A nanobody against a PqqD family protein

The surface covered by this nanobody consisted of an exposed strand and the helices beside it, on a PqqD family protein from Armatimonadota. The strand offered backbone hydrogen bonds, while the helices presented a mixture of nonpolar and mostly acidic charged side chains. All structures and binding effects described here were computed, and none has been tested by experiment.

Target sequence: MRTKSGFVLREVGEGTVLVPTGERVVDMNGMVILNDTAKFIWERLDGSRSAQSIAAELEETFEVTTDQASEDVTDFLAELERLGMLETEDAAD

Starting nanobody: EVQLVESGGGLVQTGDSLRLSCAASGSIRKPKMHAWFRQAPGKQRELVARVTGDILRIYADFAKVRFTISRDTAKQTVYLQMSSLRPEDTAVYYCAVSAGSRLYWGQGTQVTVSS

Computed backbone of the complex, before any changes:
């Protein structure tokens, strides 16, 4: 699984914001703020990891339960899909 | 049956702040998403802000600097803090809560911002 190109992370106040760049500026009508957990997941959506693999890394890194890690990844991916920020085509790893 | 009840709306002036509350009348098991929507006369209902778990907050462009969504899980209450209100913010504001396959809606609270 991988995110579409044209989004960058910027630190603001108490969180991290996904900022559209270039052509993506017209595709995004709002602001998406990520906590540290969501930022961690976003950075690993590079086409080389499954959701389960990301959840395992999250569990170890943040010392959360397996259920919490799985829920966080699932919820975040569902939100990204709703926002149209996930690649749906065959992208090279 | 669980009902969501919005409160805190009213008539205010441009530049004012207002805090909306949305409380559940009973227990909602394992809520996943809390949101505020608004609908102005003659317009479609639109997202104002959403929080999913503790991981992600989404604000519409008109709300991104001026509005803050928050929640108090112990009280089963979600809030919308609105600042720097403008006449364009005049609408009925609705809260929504997602839990499992269920989506709960409130009946709305009117916010009117005069110039």
């Amino acid at each position: 699984m991988r995110t579409k190109s044209g989004f960058v992370l910027r630190e603001v106040g108490e969180g991290t914001v996904l900022v559209p760049t270039g052509e993506r500026v017209v595709d995004m009508n709002g602001m998406v703020i990520l906590n540290d957990t969501a930022k961690f997941i976003w950075e690993r959506l590079d086409g080389s990891r499954s959701a389960q693999s990301i959840a395992a890394e999250l569990e170890e890194t943040f010392e959360v339960t397996t259920d919490q890690a799985s829920e966080d990844v699932t919820d975040f991916l569902a939100e990204l899909e709703r926002l149209g920020m996930l690649e749906t085509e065959d992208a090279a790893d | 049956e669980v009902q969501l009840v919005e409160s805190g709306g009213g008539l205010v002036q441009t530049g004012d702040s207002l805090r909306l509350s949305c409380a559940a009348s009973g227990s909602i098991r394992k809520p996943k998403m809390h949101a505020w929507f608004r609908q102005a006369p003659g317009k479609q209902r639109e997202l104002v802000a959403r929080v999913t778990g503790d991981i992600l907050r989404i604000y519409a462009d008109f709300a991104k600097v001026r509005f803050t969504i928050s929640r108090d899980t112990a009280k089963q209450t979600v809030y919308l803090q609105m600042s720097s209100l403008r006449p364009e913010d005049t609408a009925v504001y609705y809260c929504a809560v997602s839990a499992g396959s269920r989506l709960y809606w409130g009946q709305g609270t009117q916010v009117t911002v005069s110039s």

Residues are numbered sequentially along each chain, without an antibody scheme, and every edit was to the binder. At the start, its second complementarity-determining region (CDR2) lay along the target strand, with Ile55, Arg57 and Tyr59 bonded backbone to backbone with target Asn35, Ile33 and Met31. Binder Lys32 in CDR1 and Arg50 in CDR2 formed salt bridges with target Asp75 and Glu79, respectively.

Step 1. Asp54Tyr and Ile58Ala, both in CDR2, were predicted to weaken binding greatly. Asp54 had made a backbone hydrogen bond to target Asn35, and Ile58 had rested against target Val32 and Leu83. The variant could not be placed reliably, so added bulk at 54 and lost nonpolar surface at 58 were only possible explanations. The starting design was kept.

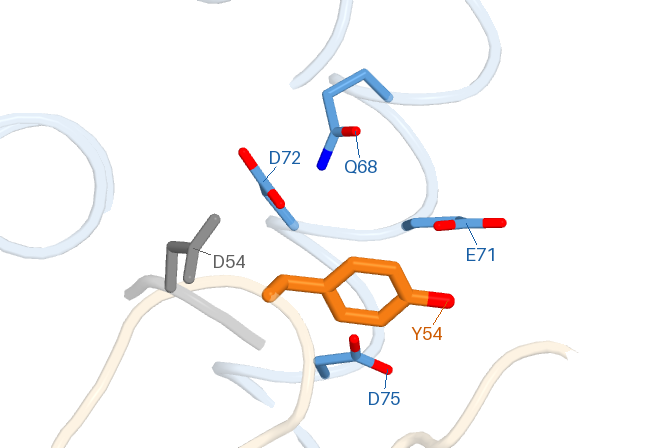
Asp54Tyr laid onto the earlier pose near target Glu71, Asp72 and Asp75, with the old side chain gray, the new one orange and target residues blue. Throughout, dashed lines are the polar contacts of just the one model drawn; only those that persist from model to model count as bonds in the text.

Step 2. With Lys32Arg and Ile55Leu, predicted binding improved, and this became the best design so far. Arg32 preserved the salt bridge to target Asp75. Leu55 kept the backbone bond to target Asn35 and the packing against Thr37, Asp72, Asp75 and Phe76, and now reached Ala38. Branching farther from the backbone may have suited this recess between helices, although binder Leu56 and Asp61 lost some contacts and neither edit was tested alone.

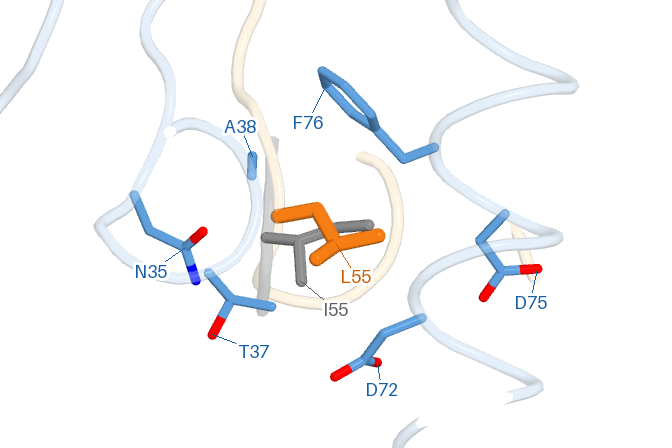
Ile55Leu among target Asn35, Thr37, Ala38, Asp72, Asp75 and Phe76.

Step 3. Leu55Thr and Ile58Leu sharply reduced predicted binding and were dropped. Thr55 held the backbone bond but no longer packed against target Ala38, Asp75 or Phe76, while Leu58 only grazed target Val32 and Leu83. A small, polar threonine probably left the recess underfilled.

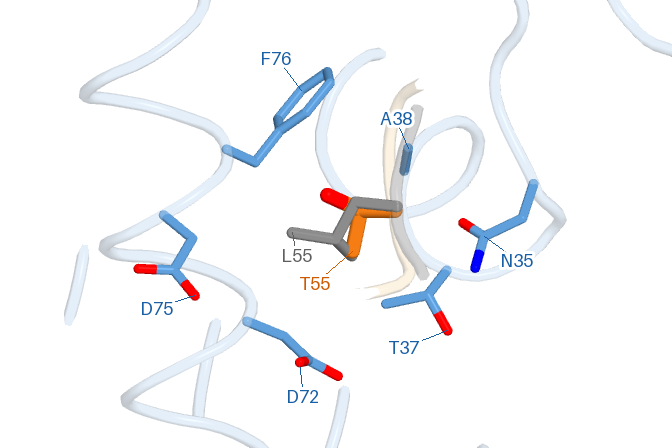
Leu55Thr with target Thr37, Ala38, Asp75 and Phe76.

Step 4. Thr52Val, in CDR2, left predicted binding essentially unchanged. Valine, similar in shape but lacking the hydroxyl, gave up a hydrogen bond to target Glu79 while still lying against that residue. The bond therefore seemed to contribute little on balance. Thr52 stayed.

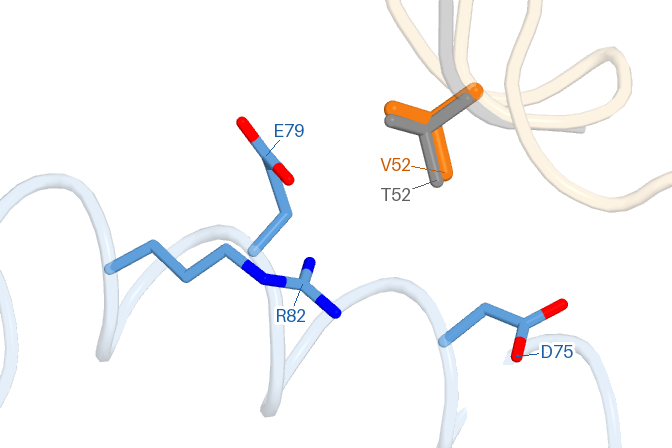
Thr52Val beside target Asp75, Glu79 and Arg82.

Step 5. Arg32Lys, Thr52Val, Asp54Ser and Leu56Ser were together predicted to weaken binding severely, and were discarded. No dependable model of the complex emerged. Lys32 and Val52 had each been tolerated before, which cast suspicion on the serines, particularly the one that removed the nonpolar contact of Leu56 with target Leu34 and Glu79.

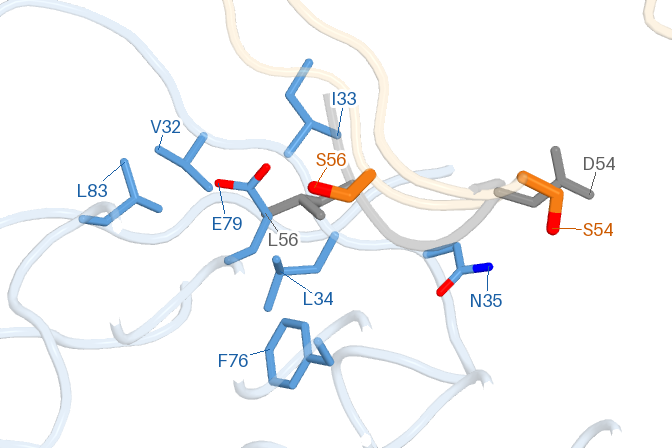
Leu56Ser and Asp54Ser laid onto the earlier pose near target Leu34, Asn35, Phe76 and Glu79.

Step 6. After Arg32Tyr and Arg57Leu, predicted binding was much reduced, and neither was kept. Tyr32 scarcely met target Asp75, where arginine had formed a salt bridge, whereas Leu57 retained the backbone bond to target Ile33. The lost charge pair was a likely cause, though both edits removed positive charge from a binder facing an acidic target.

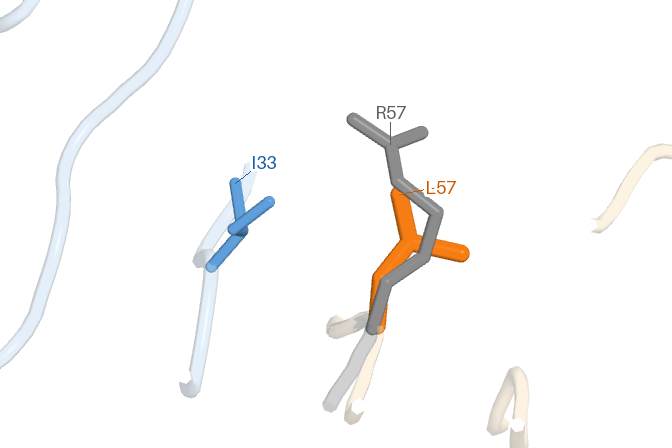
Arg57Leu next to target Ile33.

Step 7. Ile58Thr made no appreciable difference to predicted binding and was not adopted. Threonine stayed against target Val32, lost the packing with Leu83 and gained a hydrogen bond to Glu79. The polar bond and small gains by neighboring binder residues may have offset the lost nonpolar contact.

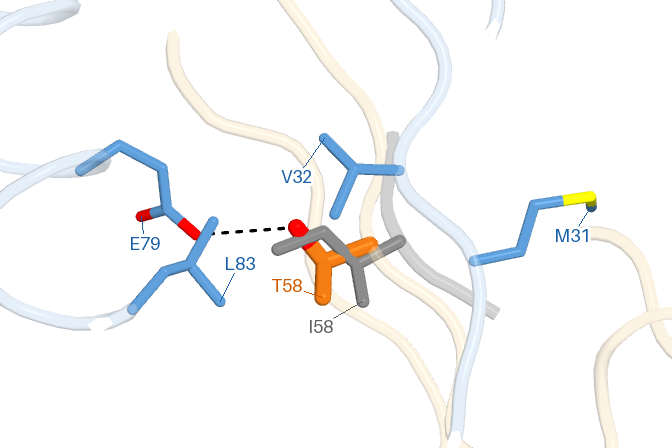
Ile58Thr with target Met31, Val32, Glu79 and Leu83.

Step 8. The combination of Arg32Tyr, Met33Leu, Arg50Leu and Leu56Lys reduced predicted binding greatly and was set aside. Its position on the target was uncertain. Binder Met33 had hardly touched the target, but the other edits removed the arginines paired with target Asp75 and Glu79 and put a charge where leucine had met target Leu34. Any of these could have been costly.

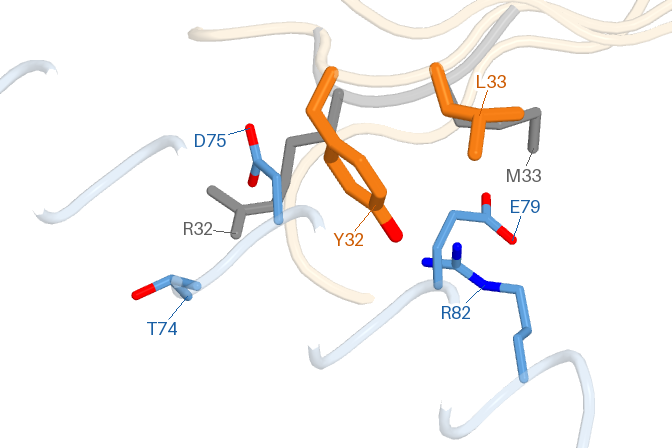
Arg32Tyr and Met33Leu laid onto the earlier pose near target Asp75, Glu79 and Arg82.

Step 9. Arg50Leu with Tyr59His was predicted to weaken binding markedly, and the best design so far stood. The variant had no well-defined placement. Leucine could not replace the salt bridge to target Glu79, and the smaller, more polar histidine may have covered target Met31 and Ile33 less well than tyrosine.

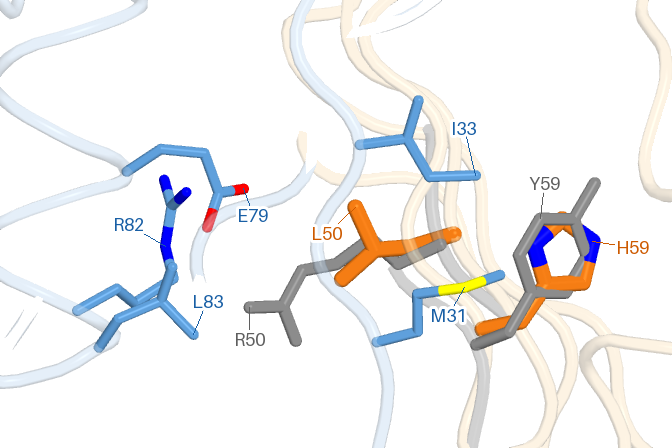
Tyr59His and Arg50Leu laid onto the earlier pose near target Met31, Ile33, Glu79 and Arg82.

Step 10. Leu55Trp alone caused a large reduction in predicted binding, so leucine remained. Leu55 had fitted among target Thr37, Ala38, Asp72, Asp75 and Phe76, whereas tryptophan yielded no trustworthy arrangement. Its double ring was probably too large for the recess.

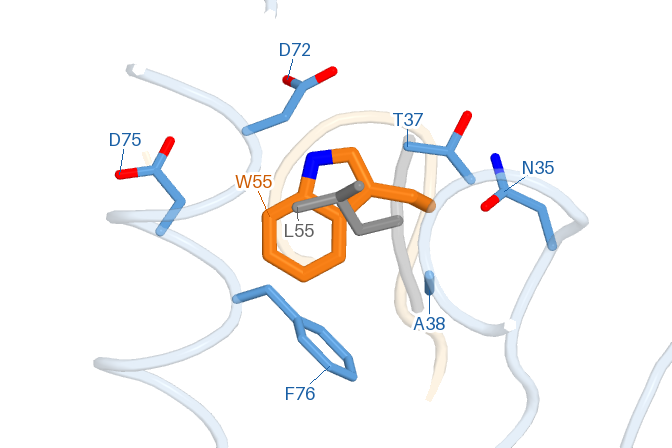
Leu55Trp with target Thr37, Ala38, Asp72 and Phe76.

Step 11. Arg57Lys and Tyr59Glu strongly reduced predicted binding and were rejected. Both original residues had paired with the target strand, and the new contacts could not be established. Since lysine conserved the charge at 57, the likelier problem was a charged glutamate replacing the ring that had covered nonpolar target Met31 and Ile33.

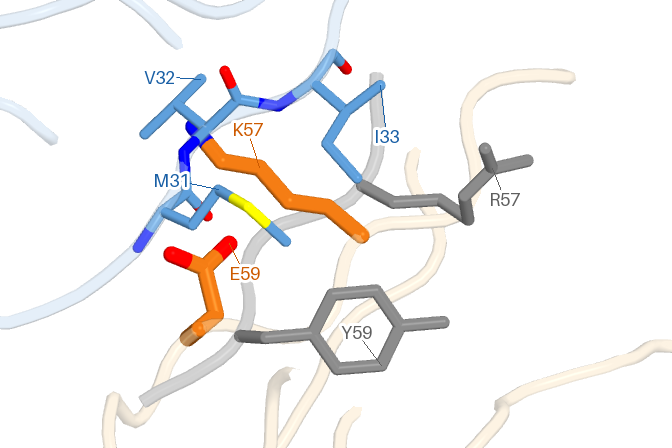
Tyr59Glu and Arg57Lys laid onto the earlier pose along target Met31, Val32 and Ile33.

Step 12. Ile58Phe was predicted to strengthen binding and was carried forward. The ring kept the contacts with target Val32 and Leu83 and extended to Gly30. Nearby, binder Leu56 regained packing against target Val32 and Phe76, and binder Thr52 against target Asp75. Fuller coverage of the nonpolar patch plausibly explained the gain.

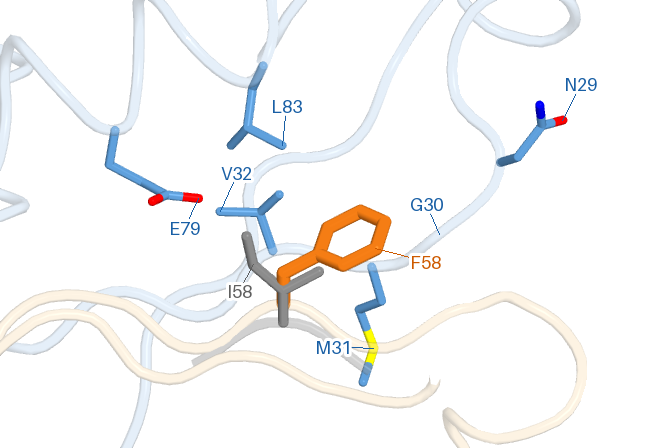
Ile58Phe with target Gly30, Val32, Glu79 and Leu83.

Step 13. With Arg32Lys, Thr52Asp, Leu56Phe and Arg57Gly, predicted binding fell steeply, and none was retained. The modeled complex was too uncertain to assign a cause. Asp52 may have been repelled by target Glu79, Phe56 may have crowded the site leucine occupied among target Val32, Leu34 and Phe76, and Gly57 may have loosened the strand pairing.

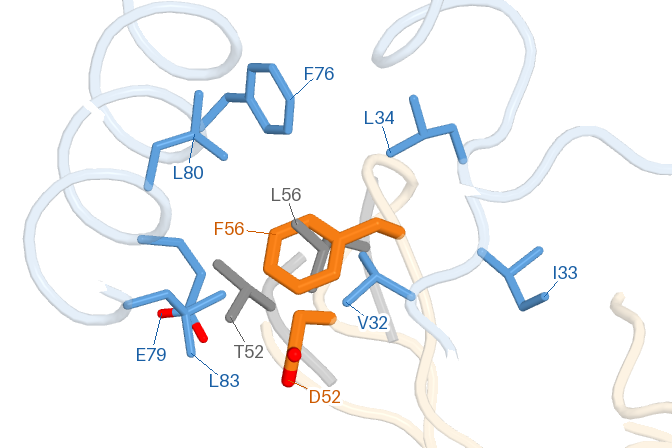
Leu56Phe and Thr52Asp with target Val32, Leu34, Phe76 and Glu79.

Step 14. Met33Val in CDR1 and Gly53Asn in CDR2 improved predicted binding, giving a new best design so far. Binder position 33 remained marginal to the interface. Gly53 had made no steady contact, but asparagine formed a hydrogen bond to target Asp75. That bond was a plausible contributor, although the edits were not separated and packing shifted around them, with binder Arg50 gaining a contact and Thr52, Leu55 and Leu56 losing some.

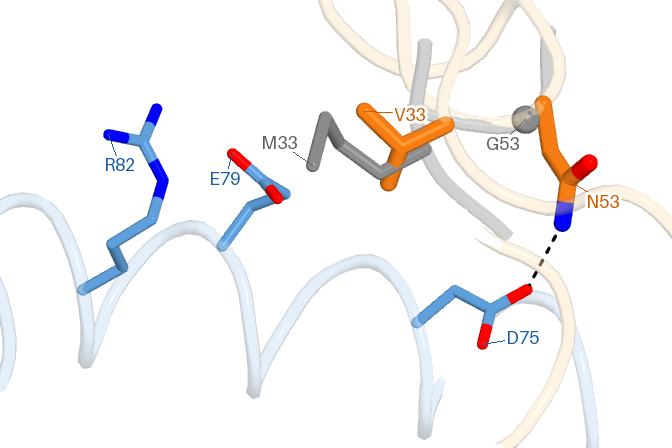
Met33Val and Gly53Asn near target Asp75, Glu79 and Arg82.

Step 15. Lys30Thr, Arg32Tyr, Arg50Pro and Tyr59Asp were predicted to weaken binding drastically and went no further. No reliable binding geometry was found. The first three edits removed the partners of target Glu71, Asp75 and Glu79, and the fourth exchanged an aromatic ring for an acid. Charge complementarity was probably lost, and proline may also have distorted the binder's backbone.

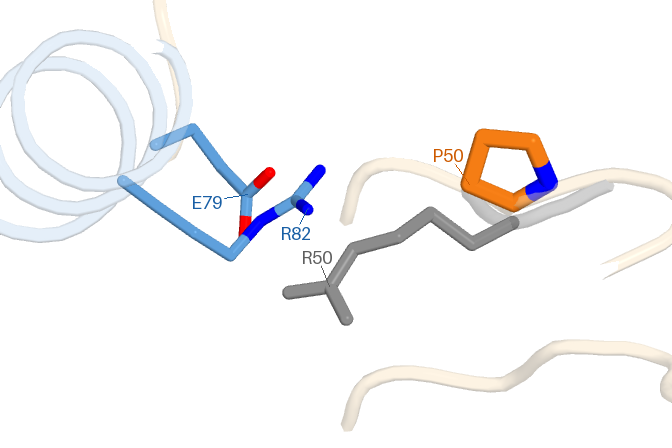
Arg50Pro laid onto the earlier pose beside target Glu79 and Arg82.

Step 16. Thr52Ile and Asp54Asn reduced predicted binding and were not kept. Ile52 touched target Glu79 without the former hydrogen bond, Asn54 preserved the backbone bond to target Asn35, and binder Arg50 lost its packing with target Arg82. Valine had shed the same hydrogen bond harmlessly, so the contacts did not clearly explain the result.

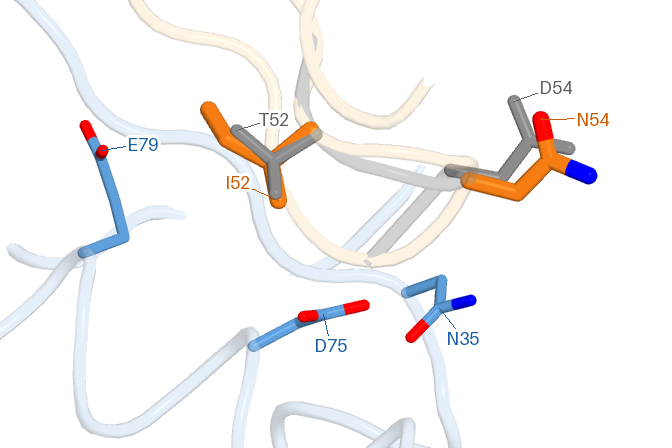
Thr52Ile and Asp54Asn with target Asn35, Asp75 and Glu79.

Step 17. Thr52Val, Arg57Lys, Phe58Leu and Leu103Arg were predicted to strengthen binding, and all were adopted. Val52 lay against target Glu79 without a hydrogen bond, and Lys57 kept the backbone bond to target Ile33. Leu58 only brushed the patch phenylalanine had covered, while binder Leu56 regained contact with target Glu79. Position 103, in CDR3, had no steady contact before or after. These contacts did not account for the gain, though added positive charge may have helped at a distance.

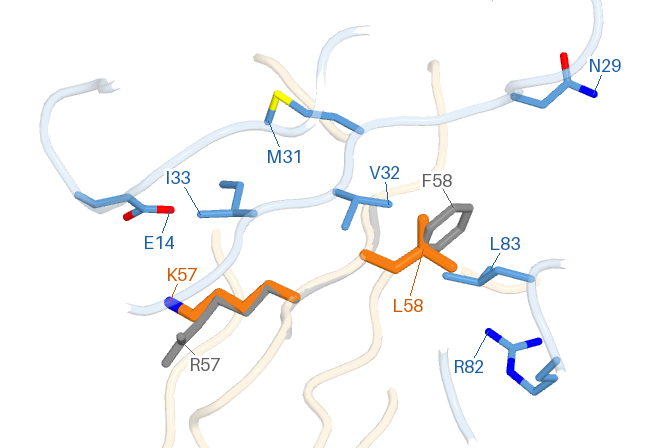
Phe58Leu and Arg57Lys near target Met31, Val32, Ile33 and Leu83.

The design from step 17 was the best overall, with a confidently modeled interface and predicted binding much improved over the start. It carried Lys32Arg, Met33Val, Thr52Val, Gly53Asn, Ile55Leu, Arg57Lys, Ile58Leu and Leu103Arg.

Final nanobody: EVQLVESGGGLVQTGDSLRLSCAASGSIRKPRVHAWFRQAPGKQRELVARVVNDLLKLYADFAKVRFTISRDTAKQTVYLQMSSLRPEDTAVYYCAVSAGSRRYWGQGTQVTVSS

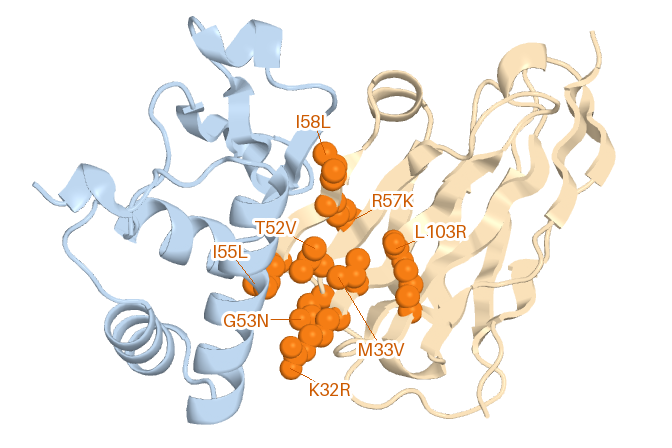
The final complex, with the target pale blue, the binder pale orange and side chains that differ from the start as orange spheres.

For this target, the predictions favored a CDR2 whose backbone paired with the exposed strand and adjoining loop through positions 55, 57 and 59. They favored medium-sized nonpolar side chains at 55 and 56, leucine in the best design, along with tyrosine at 59 and arginine or lysine at 57. Basic residues at binder positions 30, 32 and 50 matched target Glu71, Asp75 and Glu79, and binder Asn53 supplied a further hydrogen bond. Position 52 accepted threonine or valine, and 58 was fairly permissive, with phenylalanine giving a gain on its own. The predictions argued against tryptophan at 55 and, less certainly because the edits came in groups, against threonine there, polar or bulky residues at 56, acids at 52 or 59, replacing Asp54, and giving up the salt bridges.